# Residue-by-residue variation of an antibody Fv against a DUF7662 domain

An aspartate near the end of a helix was the most distinctive feature of the site studied here. It offered a negative charge beside a largely hydrophobic surface, and next to it the chain turned into a short glycine-phenylalanine-threonine loop. The target was the DUF7662 domain-containing protein from Cytobacillus, and the binder was an antibody Fv, with one heavy and one light variable domain. No laboratory measurements were made: the structures and the effects on binding were all computational predictions.

Target sequence: MSNRNSKYEPLQNFLKFQKTKSIKMTFFEVEDILGFTLPKSAYEHEAWWDKSDSHTQSFAWKNAHFIAKPNLKEKKVEFVKHIED

Starting design, heavy and light chains: VH: DVQLQESGPSLVKPSQTLSLTCSVTGDSISNILWSWIRKFPGNRLEYMGFVYQDGSAEYNPSLKSRISITRDTSKNQYYLDLNSVTTEDTATYYCANHLGDYWGQGTLVTVSA VL: DIVLTQSPATLSVTPGNSVSLSCRASQSVRFFLHWYQQKSHESPRLLIKYIPMSASGIPSRFSGSGSGTDFTLSINSVETEDFGMYFCQQRVQRSFTFGGGTKLEIK

Folding the sequences together gives this model.
Amino acid sequence: MSNRNSKYEPLQNFLKFQKTKSIKMTFFEVEDILGFTLPKSAYEHEAWWDKSDSHTQSFAWKNAHFIAKPNLKEKKVEFVKHIED
Amino acid sequence: DVQLQESGPSLVKPSQTLSLTCSVTGDSISNILWSWIRKFPGNRLEYMGFVYQDGSAEYNPSLKSRISITRDTSKNQYYLDLNSVTTEDTATYYCANHLGDYWGQGTLVTVSA
Amino acid sequence: DIVLTQSPATLSVTPGNSVSLSCRASQSVRFFLHWYQQKSHESPRLLIKYIPMSASGIPSRFSGSGSGTDFTLSINSVETEDFGMYFCQQRVQRSFTFGGGTKLEIK
């Protein structure tokens, strides 16, 4: 199943350029890259950041080969490279 | 294509409020974040603040007591109000999207008695 | 506040030569740094966003490098249209501070 994620594409493009295995970002920094605010559910629910194909935003980090690890208390997310052999 | 145009007075007296309008065409201002930036004589740039999609704003801490950024989605415009201006506020004022890839042409505002 | 120091203040170059412009941050901004070009009587133009990504439509002779506190904008084979001011900007703190600029002028 393919889902075009055009409004989240700036985050995907940013992550595709990252050469490190991990990058930690505040939600503010994610919003800066996107040019719009994250929804309330991104701030309130870790599930917003999961790998679900029903969440169009997840393709931004999945297609760049990252897993998102949110910390809602600190309003931060860590993107960790998913390494496959 | 997105276009931005600044409008407002070119001359403001000290202690008054500088008020500028940014008119946006080619996209709804409700979709992304929009900013004000100014350029002083001598080529120094200062980021002033931006307005969120919900109409709330964030400001450069150096301006926080004097600045207000608001919007009117029905007119597709957003606004800068800078209170209690001095001659040091003389600058070219730009509106731009927050990312910085769309800019207005800028409007020079002179603060002079 | 994060202070961005650009050097040199003025850089004279003969068209066809390559140059490097420096931007140093007073504290780490990781990769959250933009570069802008501003020619006389024009608005700023975004060249590089979130080092090292080029903005849309920017010629490949422009490239950004660095991370943390030390950043470079490289212009390979400068063209006459490239003369003007260059500014870096941090995207970590809400001041979104700009550097003081480097003027690129014809030698």

Residues are numbered sequentially along each chain, not by an antibody scheme. The aspartate is target Asp32, and the loop is target Gly35, Phe36 and Thr37. In the starting model, light Arg91 formed a salt bridge with Asp32, while heavy His98 and light Tyr50 hydrogen-bonded to it. Heavy Leu33 and Gln53 lay against the loop. Light Arg30 paired with target Glu29, and light Met53 sat among target Asn13, Phe14 and Phe17. Each variant below was built on the best design so far, called the parent, which at first was the starting design.

## 1. Heavy F50L with light F31L

The first variant combined F50L in the second heavy-chain loop (CDR-H2) with F31L in the first light-chain loop (CDR-L1). With both edits made, binding to the target was predicted to be comparable, and the parent was kept. Heavy Phe50 had packed on target Phe28, and Leu50 made no lasting contact. Light Phe31 had only grazed target Gln18 and Ile23, and Leu31 touched Gln18 alone. The lost aromatic contact with Phe28 was probably worth little in this setting, since the pair that removed it left the prediction level.

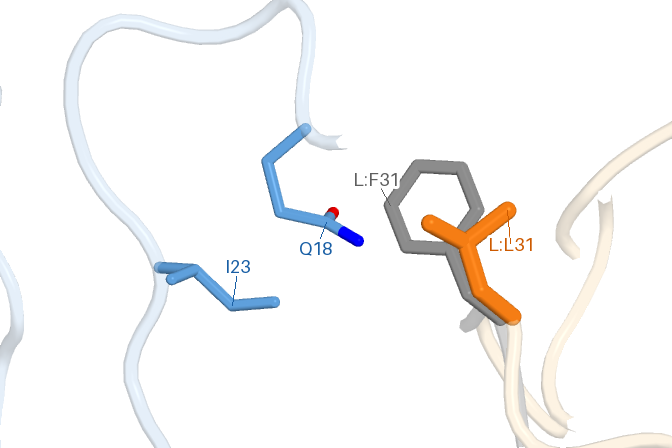
Close-up of light F31L, with the old side chain in gray, the new one in orange and target residues Gln18 and Ile23 in blue. Dashes in these pictures mark polar contacts in a single prediction; the text goes by what most predictions agree on, which may be fewer bonds.

## 2. Heavy N31F with light F32Y

The next variant carried N31F in CDR-H1 and F32Y in CDR-L1. Relative to the parent, the pair was predicted to bind about the same, so neither edit was carried forward. At heavy position 31, both asparagine and phenylalanine made only slight contact with target Phe36. Light Phe32 had packed on target Met25, Glu29 and Ile33; Tyr32 packed instead on Phe14 and Glu29 and added a hydrogen bond to Glu29. The tyrosine hydroxyl may have repaid in polarity what was lost in hydrophobic contact. Heavy Leu99 also came to rest on Gly35.

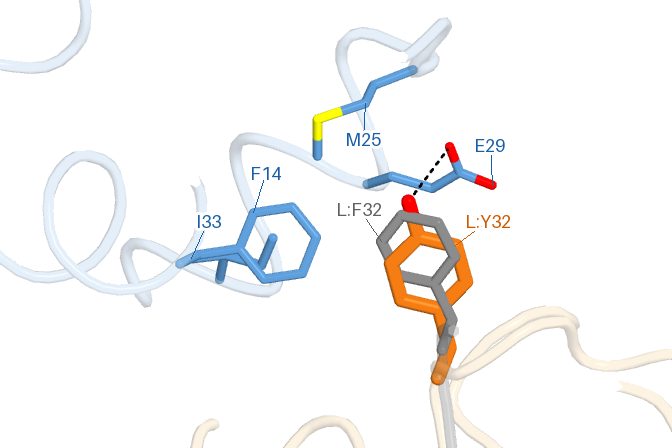
Close-up of light F32Y, with target residues Phe14, Met25, Glu29 and Ile33.

## 3. Heavy E58D

E58D shortened an acidic side chain near the end of CDR-H2 and kept its charge. One would have expected this variant, compared with the parent, to bind the target just as tightly, and the parent stayed in place. Neither Glu58 nor Asp58 held a steady contact with the target. The edit was conservative and lay away from the working contacts, which probably accounts for the level result.

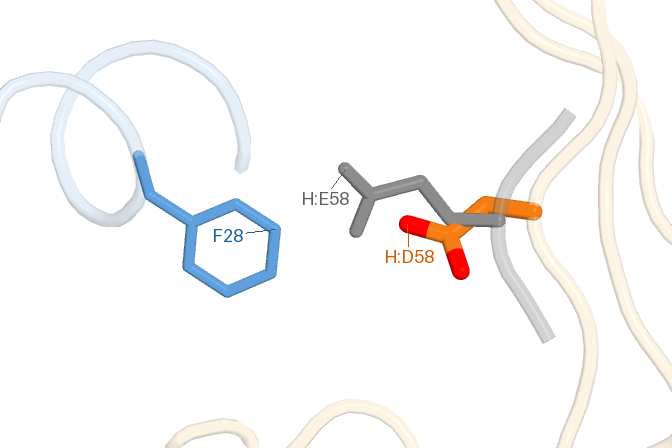
Close-up of heavy E58D, with target residue Phe28.

## 4. Heavy Q53D

Q53D replaced a neutral amide in CDR-H2 with a shorter, negatively charged carboxylate. Given this edit, the variant was expected to equal the parent in binding the target, and it was not carried forward. Gln53 had packed on target Phe36 and hydrogen-bonded to both the backbone and the side chain of Thr37. Asp53 retained only marginal contact with these two residues. The contacts do not explain why so visible a loss cost nothing in the prediction.

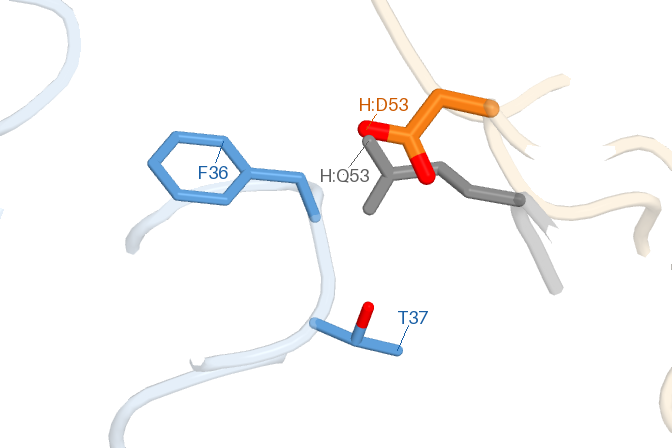
Close-up of heavy Q53D, with target residues Phe36 and Thr37.

## 5. Light R30Y with light M53V

This variant altered two light-chain loops at once, with R30Y in CDR-L1 and M53V in CDR-L2. With both edits on the binder, predicted binding was down against the parent, which was therefore retained. Arg30 had formed a salt bridge with target Glu29 and a hydrogen bond to the backbone of target Lys24; Tyr30 held no steady contact. Met53 had packed on target Asn13, Phe14 and Phe17, whereas Val53 reached only Phe17. Lost charge pairing and a smaller hydrophobic side chain could each have contributed, and the paired design does not separate them.

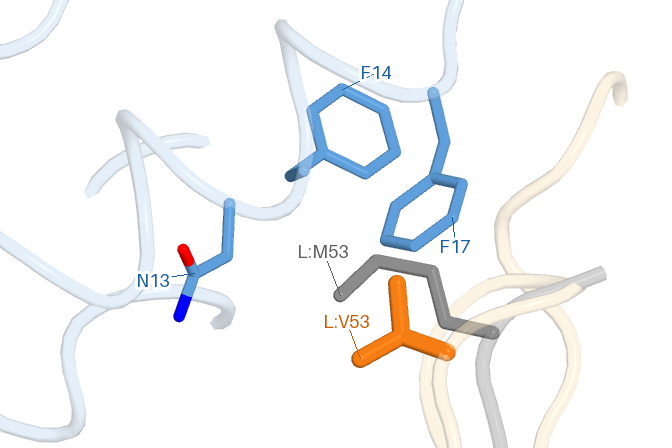
Close-up of light M53V, with target residues Asn13, Phe14 and Phe17.

## 6. Light F96I

F96I exchanged an aromatic side chain in CDR-L3 for a branched aliphatic one. The mutant was predicted to bind the target just as the parent did, and the parent was unchanged. Phe96 had packed on target Phe28, a contact that Ile96 did not keep. Elsewhere, heavy Leu99 gained packing on target Gly35. That new hydrophobic contact may have offset the lost one.

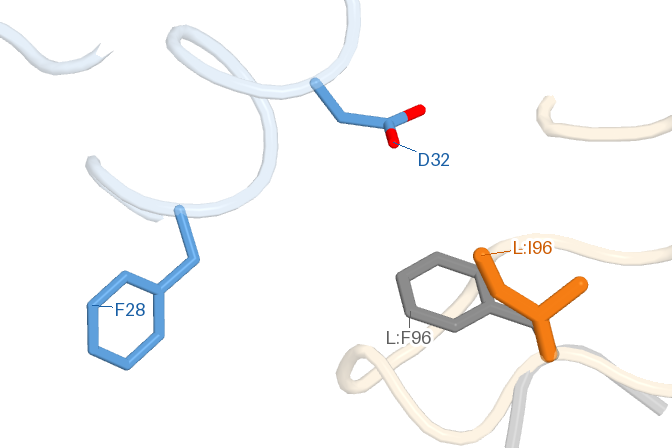
Close-up of light F96I, with target residues Phe28 and Asp32.

## 7. Heavy L33F

L33F placed a larger, aromatic side chain in CDR-H1, facing the target loop. With this edit made, binding to the target was predicted to be better, and the variant became the new parent. Leu33 had packed on target Gly35 and Phe36 while its backbone hydrogen-bonded to the backbone of Gly35. Phe33 kept all of this and extended its packing to Thr37. The neighboring heavy Ile32 also packed on Gly35. The greater size of phenylalanine probably let it cover more of the loop, and as the only edit it could be judged on its own.

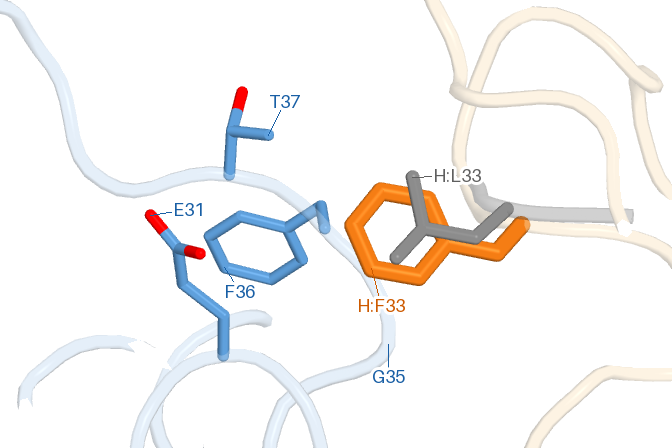
Close-up of heavy L33F, with target residues Glu31, Gly35, Phe36 and Thr37.

## 8. Heavy I32V with heavy Q53N

Two heavy-chain edits were added to the Phe33 parent: I32V in CDR-H1 and Q53N in CDR-H2. Relative to that parent, the variant was predicted to be the better binder, and both edits were carried forward. Val32 made only light contact with target Gly35 and Phe36, where Ile32 had packed on Gly35. Asn53 gave up packing on Thr37 but kept its packing on Phe36 and both hydrogen bonds to Thr37, one to the backbone and one to the side chain. Light Phe96 also came to pack on Asp32. A shorter side chain that retained its amide may have suited position 53, though the predicted gain belongs to the pair and cannot be assigned to either edit.

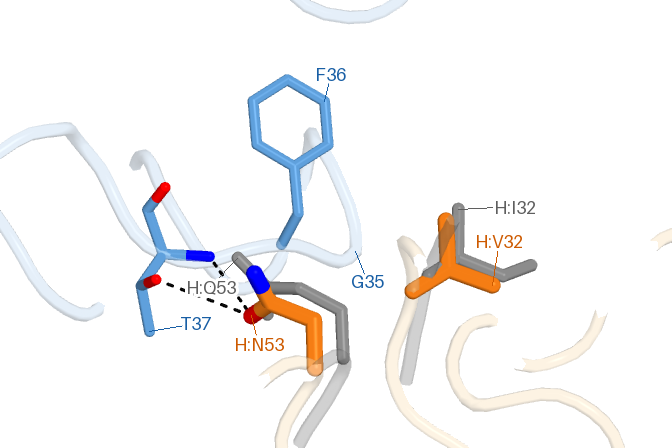
Close-up of heavy Q53N and heavy I32V, with target residues Gly35, Phe36 and Thr37.

## 9. Light P52S

P52S changed a proline in CDR-L2 to a small polar residue. One would have expected the variant, compared with the parent, to bind the target just as tightly, and the proline was kept. Pro52 had no steady contact in the parent, whereas Ser52 packed on target Phe17, and heavy Asn53 regained packing on Thr37. Against this, light Tyr50 lost its hydrogen bonds to Asp32, and light Phe32 lost its packing on Met25. These gains and losses may simply have balanced.

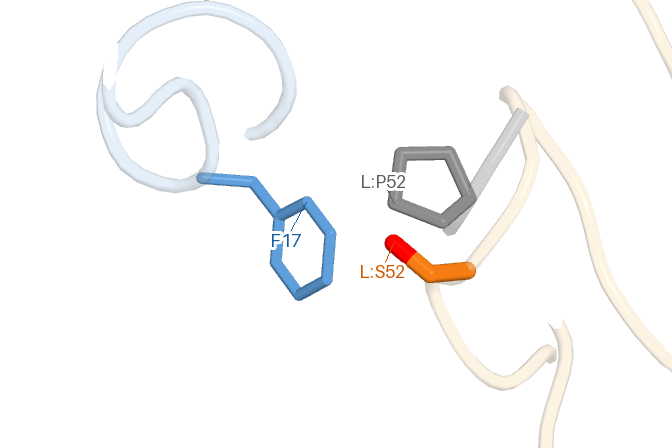
Close-up of light P52S, with target residue Phe17.

## 10. Light F32M with light R91D

F32M in CDR-L1 was combined with R91D in CDR-L3, the second edit reversing a charge. Given these edits, the variant was expected to fall far short of the parent in binding the target, and the parent was retained. Arg91 had formed a salt bridge with target Asp32; Asp91 instead put a second negative charge close to it. Met32 still packed on Glu29 but lost Met25. The modelled binder also shifted on the target, and heavy Phe33, Tyr52 and His98 lost packing on Glu31, Thr37 and Asp32 respectively. Repulsion between like charges is a plausible cause, although F32M was present too and its share is unknown.

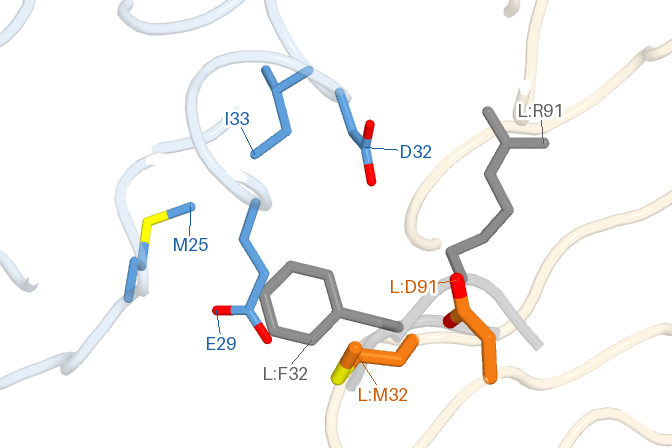
Close-up of light F32M and light R91D, with target residues Met25, Glu29, Asp32 and Ile33.

## 11. Light R30K with light Y50L

R30K preserved a positive charge in CDR-L1, while Y50L removed an aromatic ring and its hydroxyl from CDR-L2. With both edits on the binder, predicted binding was far down against the parent, which stayed in place. Lys30 kept the salt bridge with target Glu29 and also hydrogen-bonded to the backbone of Lys24. Leu50 still packed on target Phe14 and Ile33, but Tyr50's hydrogen bonds to the side chain and backbone of Asp32 were gone. Heavy His98 and light Phe96 lost their packing on Asp32 as well, while heavy Leu99 gained packing on Gly35. Since leucine cannot replace a tyrosine's hydrogen bonds, Y50L is the likelier source of the loss, but the edits were not tested apart.

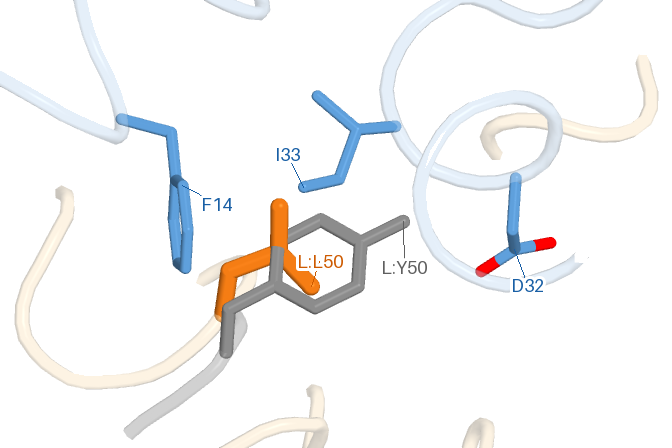
Close-up of light Y50L, with target residues Phe14, Asp32 and Ile33.

## 12. Heavy H98F with light R94K

H98F in CDR-H3 was paired with R94K in CDR-L3. The double mutant was predicted to bind the target more avidly than the parent, and both edits were carried forward. His98 had packed on and hydrogen-bonded to target Asp32. Phe98 gave up the hydrogen bond but packed on both Asp32 and Gly35. Lys94 packed on target Phe28, as Arg94 had. Heavy Leu99 settled on Gly35 and light Arg91 packed on Asp32, while heavy Phe33 lost packing on Glu31 and light Phe96 lost packing on Asp32. Broader hydrophobic contact from Phe98 may have helped, but the predicted benefit is shared between the two edits.

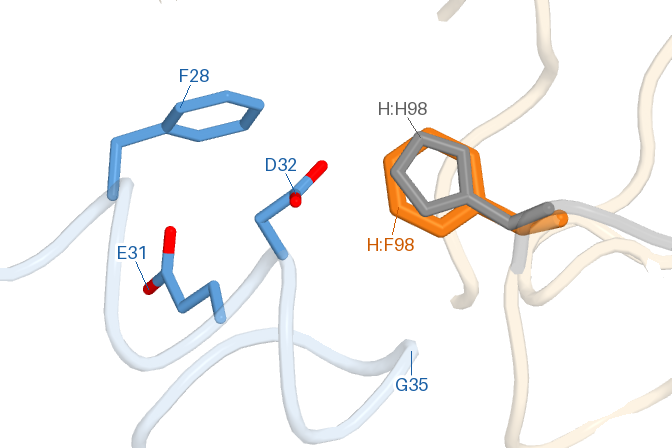
Close-up of heavy H98F, with target residues Phe28, Glu31, Asp32 and Gly35.

## 13. Heavy F98Y

F98Y added a hydroxyl to the new CDR-H3 aromatic. With this edit made, binding to the target was predicted to be comparable, and Phe98 was kept. Tyr98 retained the packing on target Asp32 and Gly35 and added a hydrogen bond to Asp32. The shared aromatic ring probably supplied most of what mattered here, with little net return from the extra polar contact.

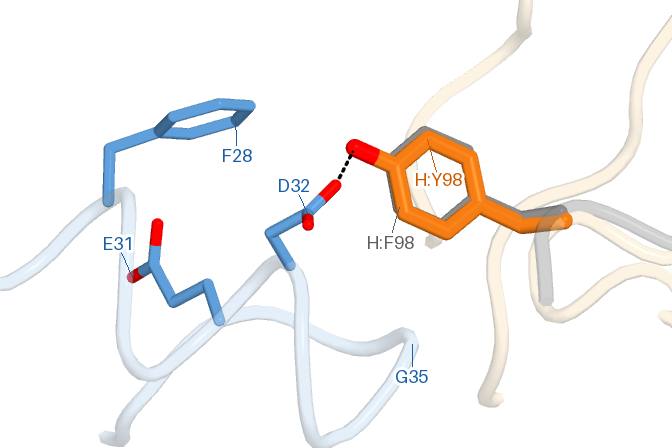
Close-up of heavy F98Y, with target residues Phe28, Glu31, Asp32 and Gly35.

## 14. Heavy F33H

F33H replaced the CDR-H1 phenylalanine with a smaller, more polar ring. Relative to the parent, the variant was predicted to bind far worse, and Phe33 was retained. His33 kept every listed contact of its own: the backbone hydrogen bond to Gly35 and the packing on Gly35, Phe36 and Thr37. Heavy Val32 even gained packing on Gly35, while heavy Phe50 lost its packing on Phe28. The contacts therefore do not account for the size of the drop; histidine's greater polarity against a mostly hydrophobic patch is one possible reason.

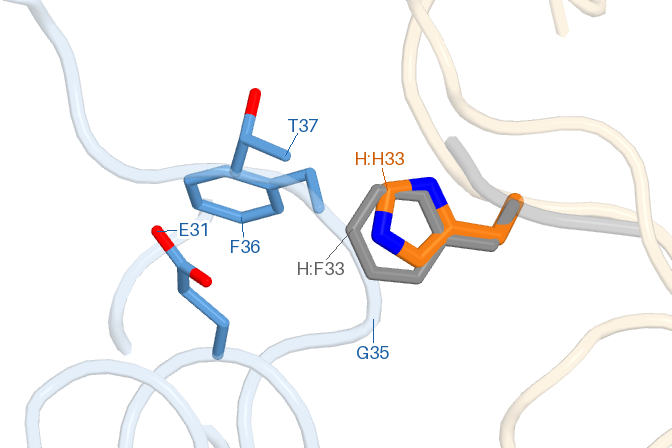
Close-up of heavy F33H, with target residues Glu31, Gly35, Phe36 and Thr37.

## 15. Heavy F33H with heavy F98Y

The two preceding edits were then combined in one heavy chain, F33H with F98Y. One would have expected this variant, compared with the parent, to bind the target far more weakly, and the parent remained unchanged. His33 again kept its own contacts, and Tyr98 again added a hydrogen bond to Asp32. Heavy Phe50 lost its packing on Phe28, and light Tyr50 lost its hydrogen bond to the backbone of Ile33. As F98Y alone had been level and F33H alone strongly unfavorable in the predictions, the histidine probably drove the result, with no sign of rescue by the tyrosine.

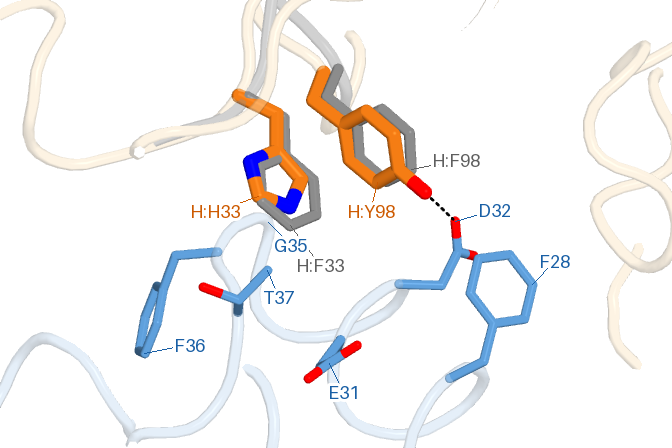
Close-up of heavy F33H and heavy F98Y, with target residues Phe28, Glu31, Asp32, Gly35, Phe36 and Thr37.

## The best design

The best design overall was the parent established by H98F and R94K. It differed from the starting design by heavy I32V, L33F, Q53N and H98F and by light R94K. Its binding was predicted to be far better than that of the starting design, and its modelled interface was a confident one.

Final design, heavy and light chains: VH: DVQLQESGPSLVKPSQTLSLTCSVTGDSISNVFWSWIRKFPGNRLEYMGFVYNDGSAEYNPSLKSRISITRDTSKNQYYLDLNSVTTEDTATYYCANFLGDYWGQGTLVTVSA VL: DIVLTQSPATLSVTPGNSVSLSCRASQSVRFFLHWYQQKSHESPRLLIKYIPMSASGIPSRFSGSGSGTDFTLSINSVETEDFGMYFCQQRVQKSFTFGGGTKLEIK

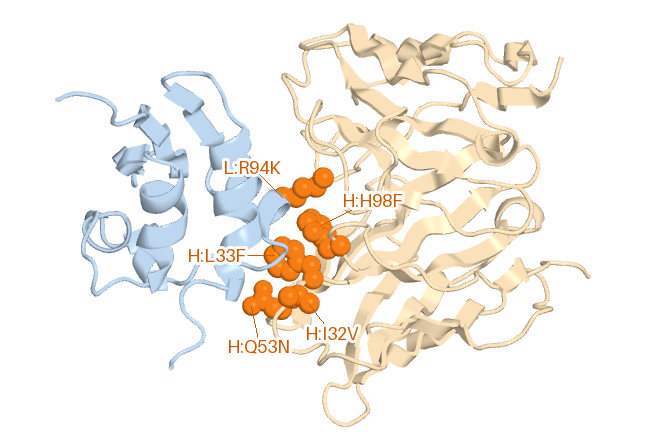
The whole final complex, with the target in pale blue, the binder in pale orange and the side chains that differ from the start as orange spheres.

## What this target wants from a binder

The predictions favored a large hydrophobic aromatic against the target's Gly35-Phe36-Thr37 loop. At heavy position 33, phenylalanine was preferred to both leucine and histidine, each compared with it through a single change, and this was the clearest lesson of the series. At heavy 53, a short amide that hydrogen-bonds to Thr37 was part of a pair predicted to improve binding, although aspartate had been tolerated in the earlier background.

Around target Asp32, the predictions favored positive charge and hydrogen bonding from the light chain. Arg91 and Tyr50 are best kept: their replacement by aspartate and leucine accompanied large predicted losses, though each came with a second edit. An acidic side chain facing Asp32 is the plainest thing to avoid. At heavy 98, phenylalanine and tyrosine were predicted to be equivalent, and phenylalanine arrived in a favorable pair that replaced histidine.

At the edge of the site, a basic residue at light 30 suits target Glu29, and a long hydrophobic one at light 53 suits Phe14 and Phe17, but the evidence for both comes from a joint loss. Lysine at light 30 kept the salt bridge, yet it was tested only beside Y50L. Around target Phe28 there was more freedom. Leucine at heavy 50, tested beside a light-chain edit, and isoleucine at light 96 left predictions level, and lysine at light 94 packed as arginine had. The predictions therefore favor holding the contacts to the loop and Asp32 fixed in later designs and exploring these more tolerant positions.